Side-chain changes in a minibinder for ribosomal protein uL23

The target is the large ribosomal subunit protein uL23 from Euryarchaeota.

Target sequence: MKVKMILKRPVASEKAVLEMEKNVVYFIVDKNARKDEIKDEFEEIYGVKVEKVNTILTFKGEKKAMVRLSDKYKAEDIATKLGIV

Starting binder: QRRREFQIAIHTLPANLSLEEVLELLGMSEEEFEEYYEKARKEGKDPDPNDPKVQKIMALAEEVKAAAQ

The predicted pose of the binder on its target:
Amino acid sequence: MKVKMILKRPVASEKAVLEMEKNVVYFIVDKNARKDEIKDEFEEIYGVKVEKVNTILTFKGEKKAMVRLSDKYKAEDIATKLGIV
Amino acid sequence: QRRREFQIAIHTLPANLSLEEVLELLGMSEEEFEEYYEKARKEGKDPDPNDPKVQKIMALAEEVKAAAQ
Repeated sequence: MKVKMILKRPVASEKAVLEMEKNVVYFIVDKNARKDEIKDEFEEIYGVKVEKVNTILTFKGEKKAMVRLSDKYKAEDIATKLGIV
Repeated sequence: QRRREFQIAIHTLPANLSLEEVLELLGMSEEEFEEYYEKARKEGKDPDPNDPKVQKIMALAEEVKAAAQ
């Protein structure tokens, strides 16, 4: 059954915060989430347009998504909504 | 748009606390926490404002966000 959250939690490390200059937000996502699912859920929740999603598996076995917003939107605004900056 | 606000609150908590701390503070299991997220996401309904767990999630998210300022 598909009952799992796709977007689990934002990554708030110092490096992740610095990457906001590149208009990127980092999220830990469901291990089985596809890039298109991550994009769609992010756009629905935050009301933005996503230009690109890249994913990697971390050493801990978590999937990390690098969500790049279109130029019309700012990653810093997302971070403010989340209490990161 | 209550649904979006709730989903953002659910993300705010683990952005600032470990998952274990979030679950302990809310008094729920990880599975229960995921169920609240999925109800808001899949059912298209605003979260029930009278549900004590919804109230707890929203209040903790605001507290955590205020503390980060």

All structures and binding outcomes here are computational predictions, and none has been measured.

1. The first variant combines A15M and A68G, and it ranks far lower than the starting design. Binder Ala15, in helix 1, rests against target Pro10, while binder Ala68, in helix 4, only grazes target Gly83. The variant has no reliably predicted binding pose. Methionine may be too large for the space beside Pro10, although the paired mutations cannot be judged separately.

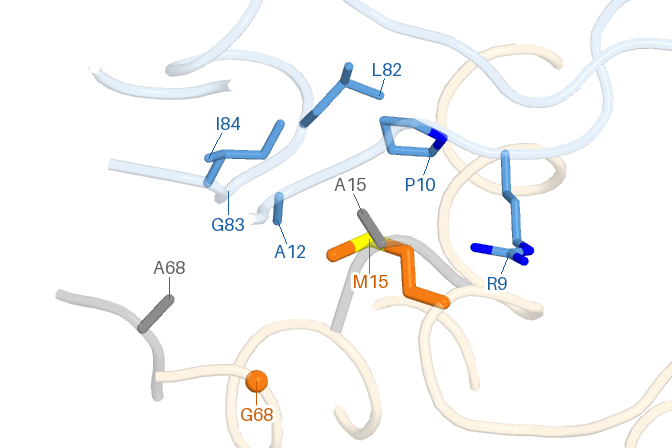
A15M and A68G near target Pro10 and Gly83, with old side chains in gray, new ones in orange and target residues in blue. Throughout, dashed lines are the polar contacts of just the one model drawn; the discussion ignores those that don't recur across predictions.

2. Together, P14W and A15W are strongly disfavored by the calculation. Binder Pro14 and Ala15 lie against target Arg9 and Pro10, respectively. With tryptophan at both positions, no dependable complex is predicted. Adjacent bulky rings could keep helix 1 from approaching this target strand, but either might be responsible.

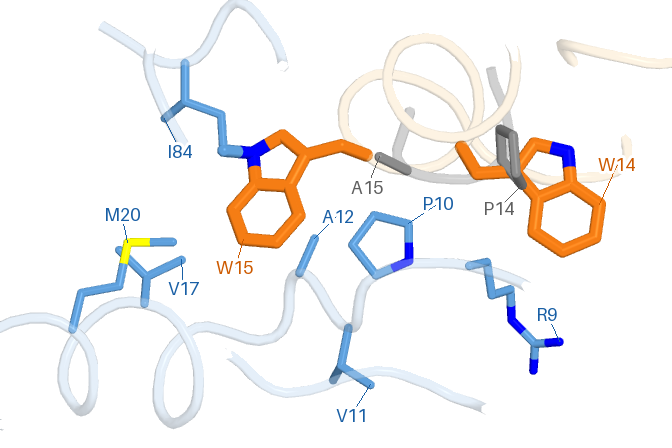
P14W and A15W with target Arg9, Pro10, Val11 and Ala12.

3. H11K is computed to be highly unfavorable. Binder His11, in helix 1, sits against target Leu7, Phe27 and Tyr46, and hydrogen bonds to Tyr46 and the Leu7 backbone. Lysine leaves the binding pose uncertain. A flexible, charged chain is probably a poor substitute for a compact ring that offers both a flat surface and polar atoms to this largely hydrophobic site.

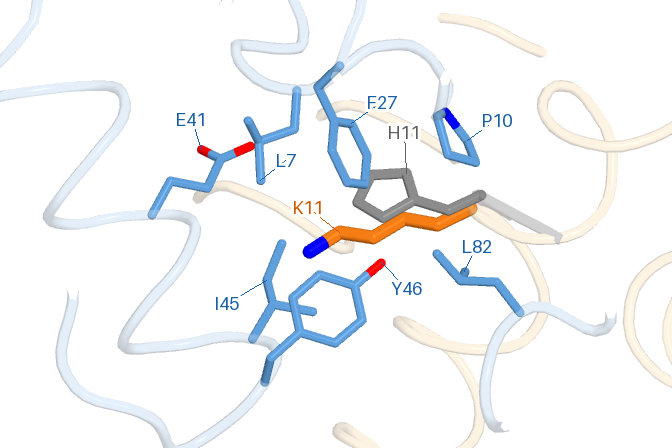
H11K laid onto the earlier design's pose, with target Leu7, Phe27 and Tyr46.

4. With E38N and A68S, the ranking stays about the same. Binder Glu38, in helix 3, touches target Val3 and Lys4 and hydrogen bonds to the Met5 backbone; asparagine keeps only the Val3 contact. Binder Ser68 adds a hydrogen bond to the backbone of target Gly83, and the salt bridge to target Glu44 passes from binder Arg3 to binder Arg41. The gains and losses may cancel, and neither mutation is kept.

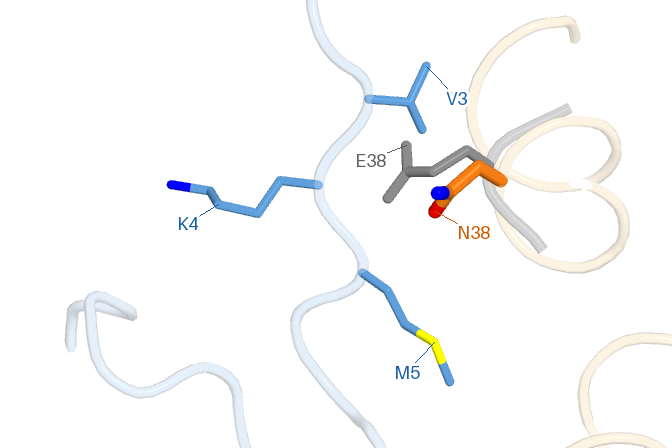
E38N beside target Val3, Lys4 and Met5.

5. The I8E variant ranks much lower than the starting design. Binder Ile8, in helix 1, fits against target Tyr46 and Lys81, and no trustworthy pose emerges once it becomes glutamate. The nearby lysine might seem to invite an acidic partner, but the result suggests that this spot needs nonpolar surface against the tyrosine ring and the lysine's hydrocarbon chain.

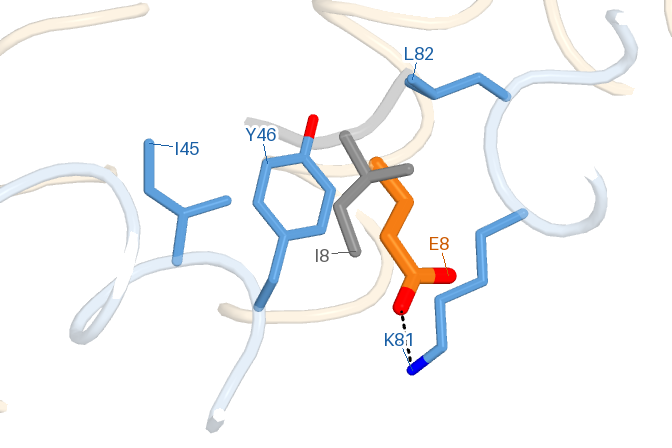
I8E with target Ile45, Tyr46, Lys81 and Leu82.

6. Pairing H11F with P14Y is computed to be very unfavorable, and the binder can no longer be placed with confidence. Phenylalanine preserves a ring at binder position 11 but cannot form histidine's hydrogen bonds to target Leu7 and Tyr46. Tyrosine also adds bulk where binder Pro14 meets target Arg9. This variant alone cannot tell the effects apart.

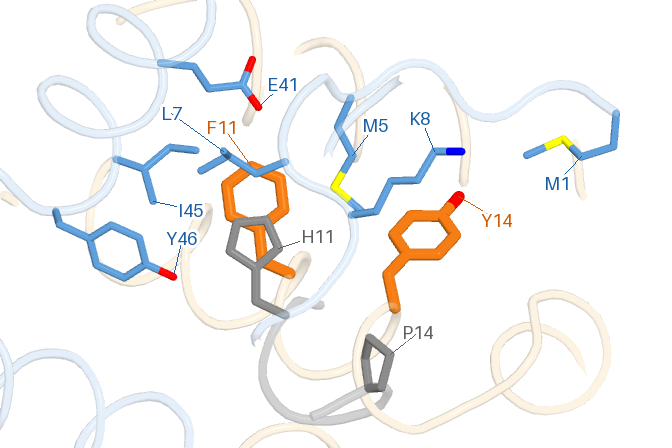
H11F and P14Y near target Leu7, Lys8 and Tyr46.

7. R3T with H11F also ranks far lower, again without a reliable pose. Threonine cannot make the salt bridge that binder Arg3, in the N-terminal loop, forms with target Glu44. Since both H11F variants fare badly, the loss of binder His11 is the likelier cause, though neither isolates it.

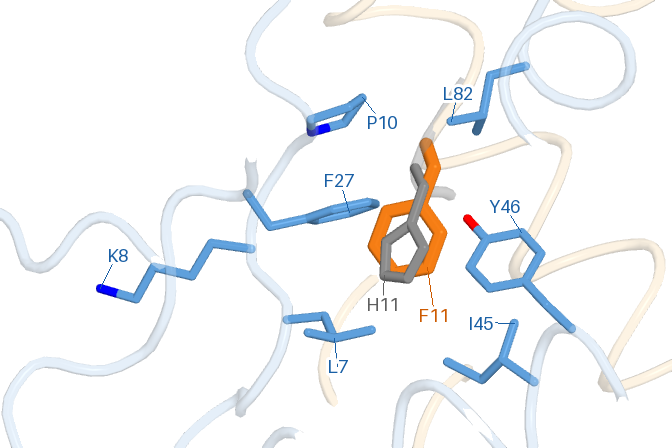
H11F with target Leu7, Pro10, Phe27 and Tyr46.

8. R3W makes essentially no difference to the ranking. Binder Trp3 gives up arginine's salt bridge to target Glu44 and instead lies against target Glu44 and Ile45. The salt bridge thus appears replaceable, plausibly because exposed ion pairs contribute little in water. The starting design remains the best design so far.

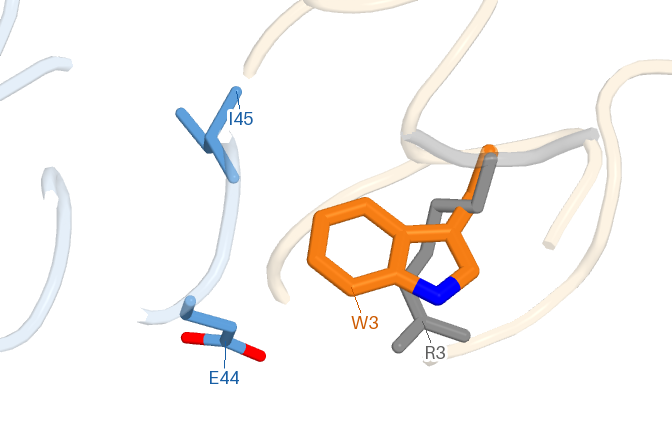
R3W beside target Glu44 and Ile45.

9. The combination of N16H and R41Q ranks higher than the starting design. Binder Asn16, in helix 1, hydrogen bonds to the backbone of target Leu82. Histidine keeps that bond and also reaches target Gly83, resting against it and bonding to its backbone. In helix 3, binder Gln41 touches target Glu41 where arginine had formed a salt bridge, while binder Glu38 loses contact with target Val3. The fuller engagement of the target's exposed backbone may explain the gain, but neither mutation is tested alone. Both are carried forward.

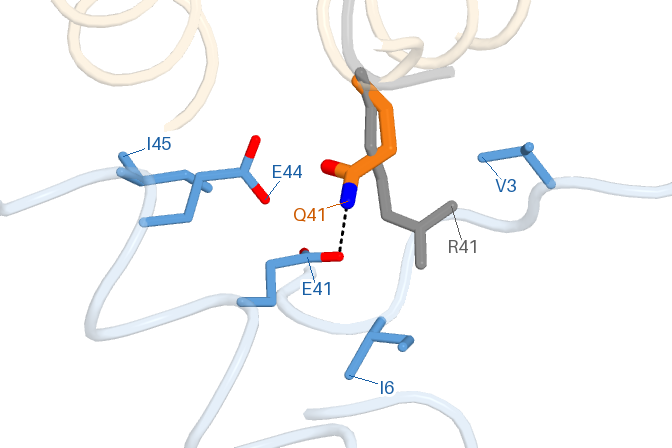
R41Q with target Val3, Glu41, Glu44 and Ile45.

10. The calculation strongly disfavors R3K with Y37L relative to the new best design so far. Lysine preserves the charge at binder position 3. Leucine removes the ring of binder Tyr37, in helix 3, which contacts target Met5 and Glu41 and hydrogen bonds to the latter. No convincing pose remains. Because position 3 tolerates tryptophan, the smaller side chain at 37 is the more likely problem.

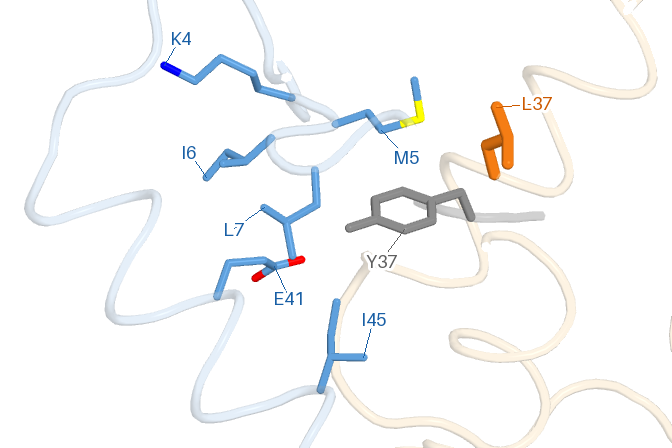
Y37L near target Met5, Glu41 and Ile45.

11. A variant carrying H11Q and H16F ranks far below the best design so far, and its placement on the target is uncertain. Glutamine at binder position 11 can hydrogen bond but offers no ring to target Leu7, Phe27 and Tyr46. Phenylalanine at binder position 16 has a ring but no polar atoms for the backbone of target Leu82 and Gly83. Either loss could account for the drop.

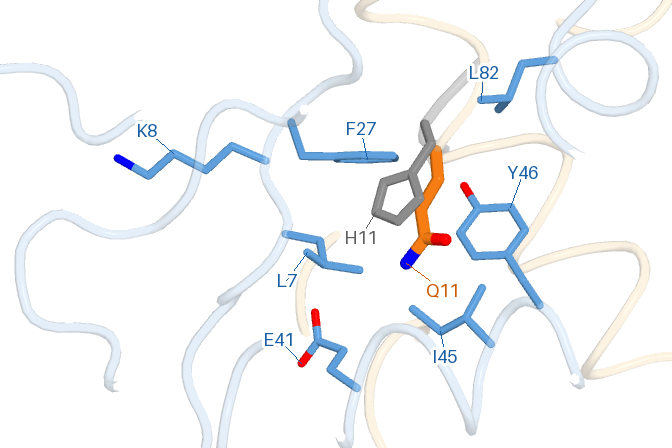
H11Q laid onto the earlier design's pose, with target Leu7, Phe27 and Tyr46.

12. F33L with Y37W is computed to be favorable. Binder position 33, in helix 3, has no consistent target contact before or after. Binder Trp37 keeps tyrosine's contact with target Met5 and trades the contact and hydrogen bond with target Glu41 for contact with target Ile45. A broad ring spanning these hydrophobic side chains is a plausible source of the gain, although Leu33 could act indirectly within the binder. Both mutations join the best design so far.

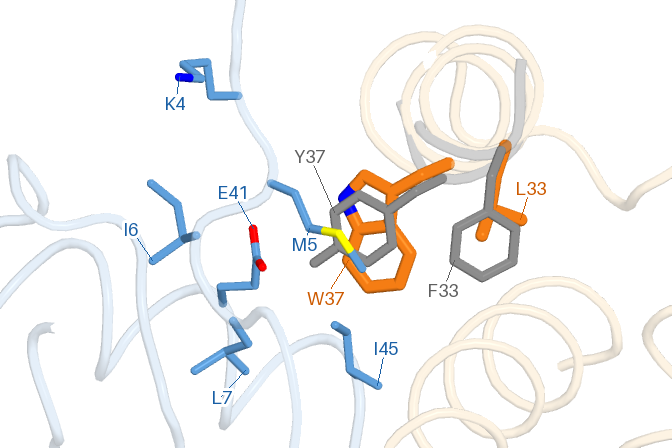
Y37W and F33L, with target Met5, Leu7, Glu41 and Ile45.

13. Q41H together with A68G ranks lower than that design. Binder Gln41 by now hydrogen bonds to target Glu44, whereas histidine touches and bonds to target Glu41. Binder Gly68 loses alanine's faint contact with target Gly83. The change of partner may cost something, or glycine may loosen helix 4; the contacts do not settle which.

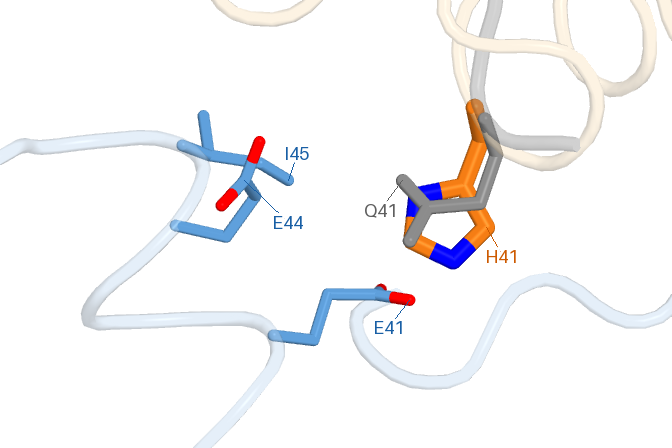
Q41H with target Glu41, Glu44 and Ile45.

14. Q7R is heavily disfavored by the calculation. Binder Gln7, in helix 1, leans on target Ile45, and with arginine there is no well-defined pose. Although target Glu44 is close, the longer, charged side chain may fit poorly against the isoleucine. The contacts alone do not explain so large a drop.

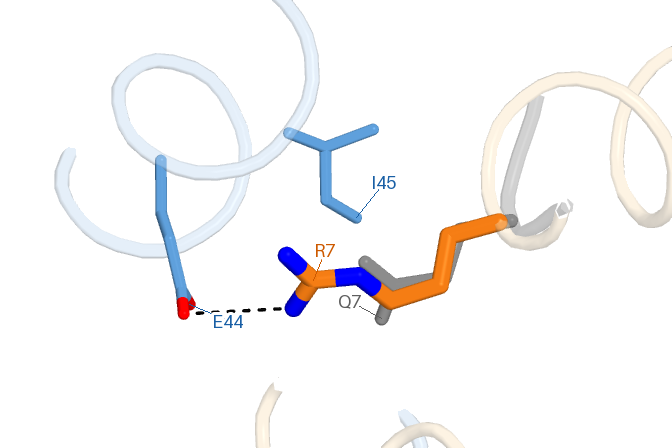
Q7R beside target Glu44 and Ile45.

15. A15G is computed to be unfavorable. Binder Ala15 sets its methyl group against target Pro10, whereas glycine only brushes target Pro10 and Ala12. The complex is still predicted, and binder Glu38 regains contact with target Val3. Removing the methyl probably leaves a gap at the interface and may also weaken helix 1.

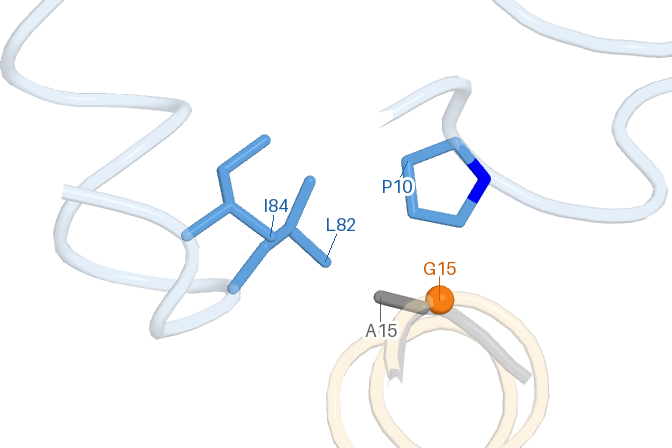
A15G with target Pro10, Leu82 and Ile84.

16. With A15R, the design ranks far lower and has no credible pose. Arginine puts a long, charged chain where binder Ala15 meets target Pro10. Taken with the glycine result and the paired methionine and tryptophan variants, this suggests a tight space with room for a methyl group and little more.

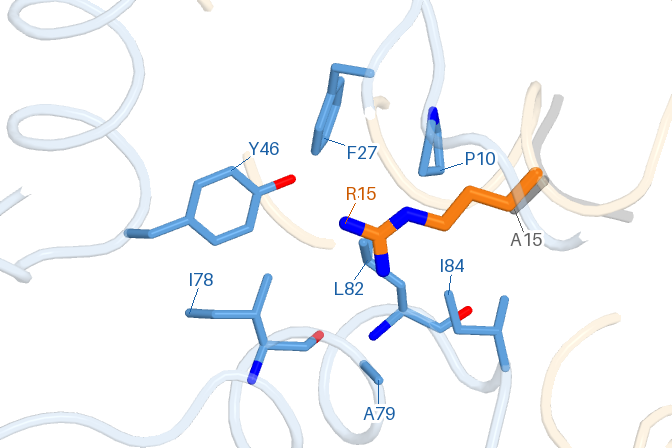
A15R laid onto the earlier design's pose, with target Pro10, Phe27, Leu82 and Ile84.

17. The calculation favors P14L. Binder Leu14 lies against target Arg9, as proline did. Elsewhere, binder His11 gains contact with target Pro10 and binder Glu38 with target Val3, while binder Lys65 loses its contacts with target Leu82 and Gly83. Leucine suits a helix better than proline and may let helix 1 settle more closely on the target. The earlier aromatic replacements at 14 came with other suspect mutations, so they set no clear size limit. P14L is kept.

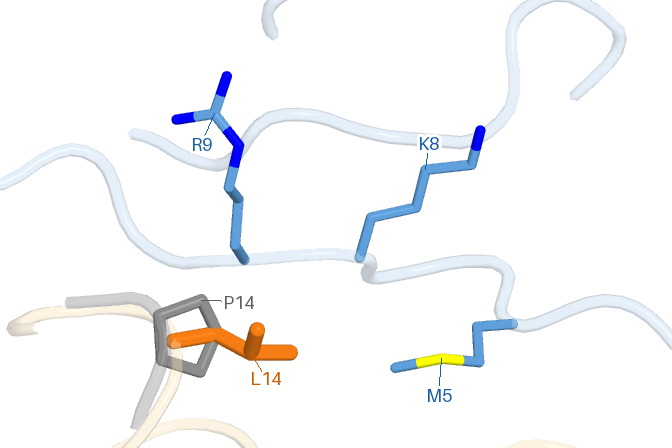
P14L with target Met5, Lys8 and Arg9.

18. R3Q ranks higher than the best design so far. By this stage, binder Arg3 makes only glancing contact with target Glu44. Glutamine instead rests on target Tyr46 and Lys81, hydrogen bonding to Lys81 and the Tyr46 backbone. A neutral amide can presumably approach the lysine more easily than a positive side chain can. Binder Arg4 exchanges its hydrogen bond to the backbone of target Glu44 for nonpolar contact there and a backbone-to-backbone bond with target Ile45. Binder Gln41 also shifts its packing from target Glu41 to Val3. R3Q is carried forward.

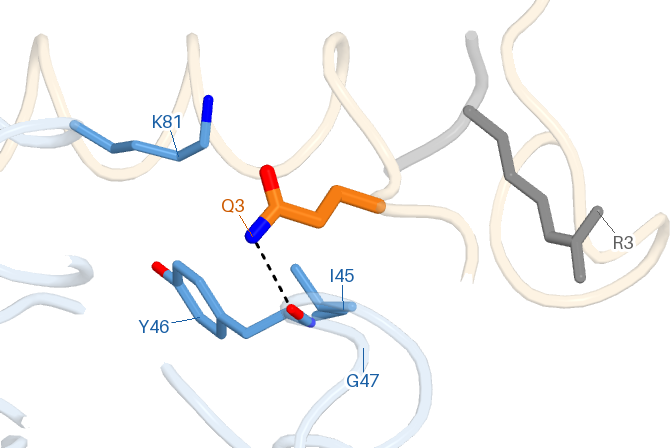
R3Q, with the old binder laid onto the new pose, near target Ile45, Tyr46 and Lys81.

19. H11I is computed to be highly unfavorable and yields no reliable complex. Binder His11 now nestles among target Leu7, Pro10, Phe27 and Tyr46. Isoleucine matches their hydrophobic character but cannot hydrogen bond to Tyr46 or the Leu7 backbone. As with the other replacements here, the inference is that the site needs both histidine's shape and its polar atoms.

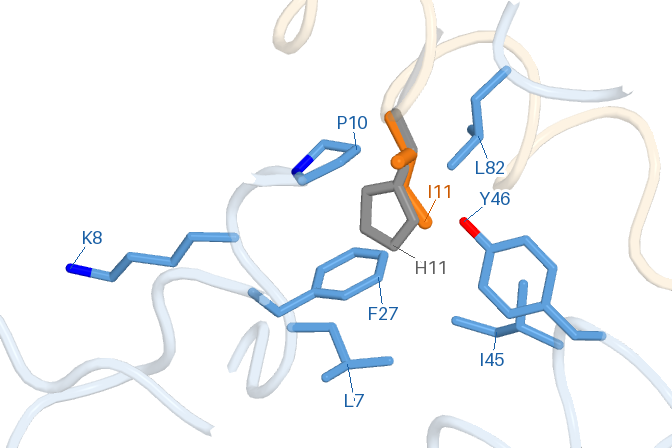
H11I laid onto the earlier design's pose, with target Leu7, Pro10, Phe27 and Tyr46.

The best design overall is variant 18, which carries R3Q, P14L, N16H, F33L, Y37W and R41Q. It ranks far higher than the starting design, and its interface is predicted with confidence.

Final binder: QRQREFQIAIHTLLAHLSLEEVLELLGMSEEELEEYWEKAQKEGKDPDPNDPKVQKIMALAEEVKAAAQ

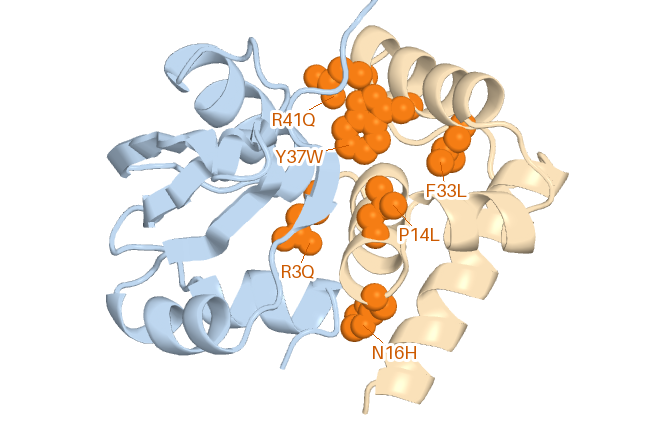
The whole final complex, with the target in pale blue, the binder in pale orange and side chains that differ from the start as orange spheres.

Against this target, the predictions favor a closely fitted helix 1. They call for histidine at binder position 11, bonding to target Tyr46 and the Leu7 backbone, and alanine at 15 against target Pro10. Binder position 8 appears to need a nonpolar side chain against target Tyr46 and Lys81. Glutamine is preferred to arginine at 7, beside target Ile45, and leucine to proline at 14, beside target Arg9.

Around this core, the calculation favors glutamine at binder position 3 for target Tyr46 and Lys81. With less certainty, because they arrive in paired mutations, it also favors histidine at 16 for the backbone of target Leu82 and Gly83, tryptophan at 37 across target Met5 and Ile45, and glutamine at 41 near target Val3 and Glu44. The starting salt bridges to target Glu41 and Glu44 appear dispensable. The predictions argue against replacing binder His11, enlarging or shrinking binder Ala15, introducing the tested charges at positions 7 and 8, and probably giving up the aromatic ring at 37.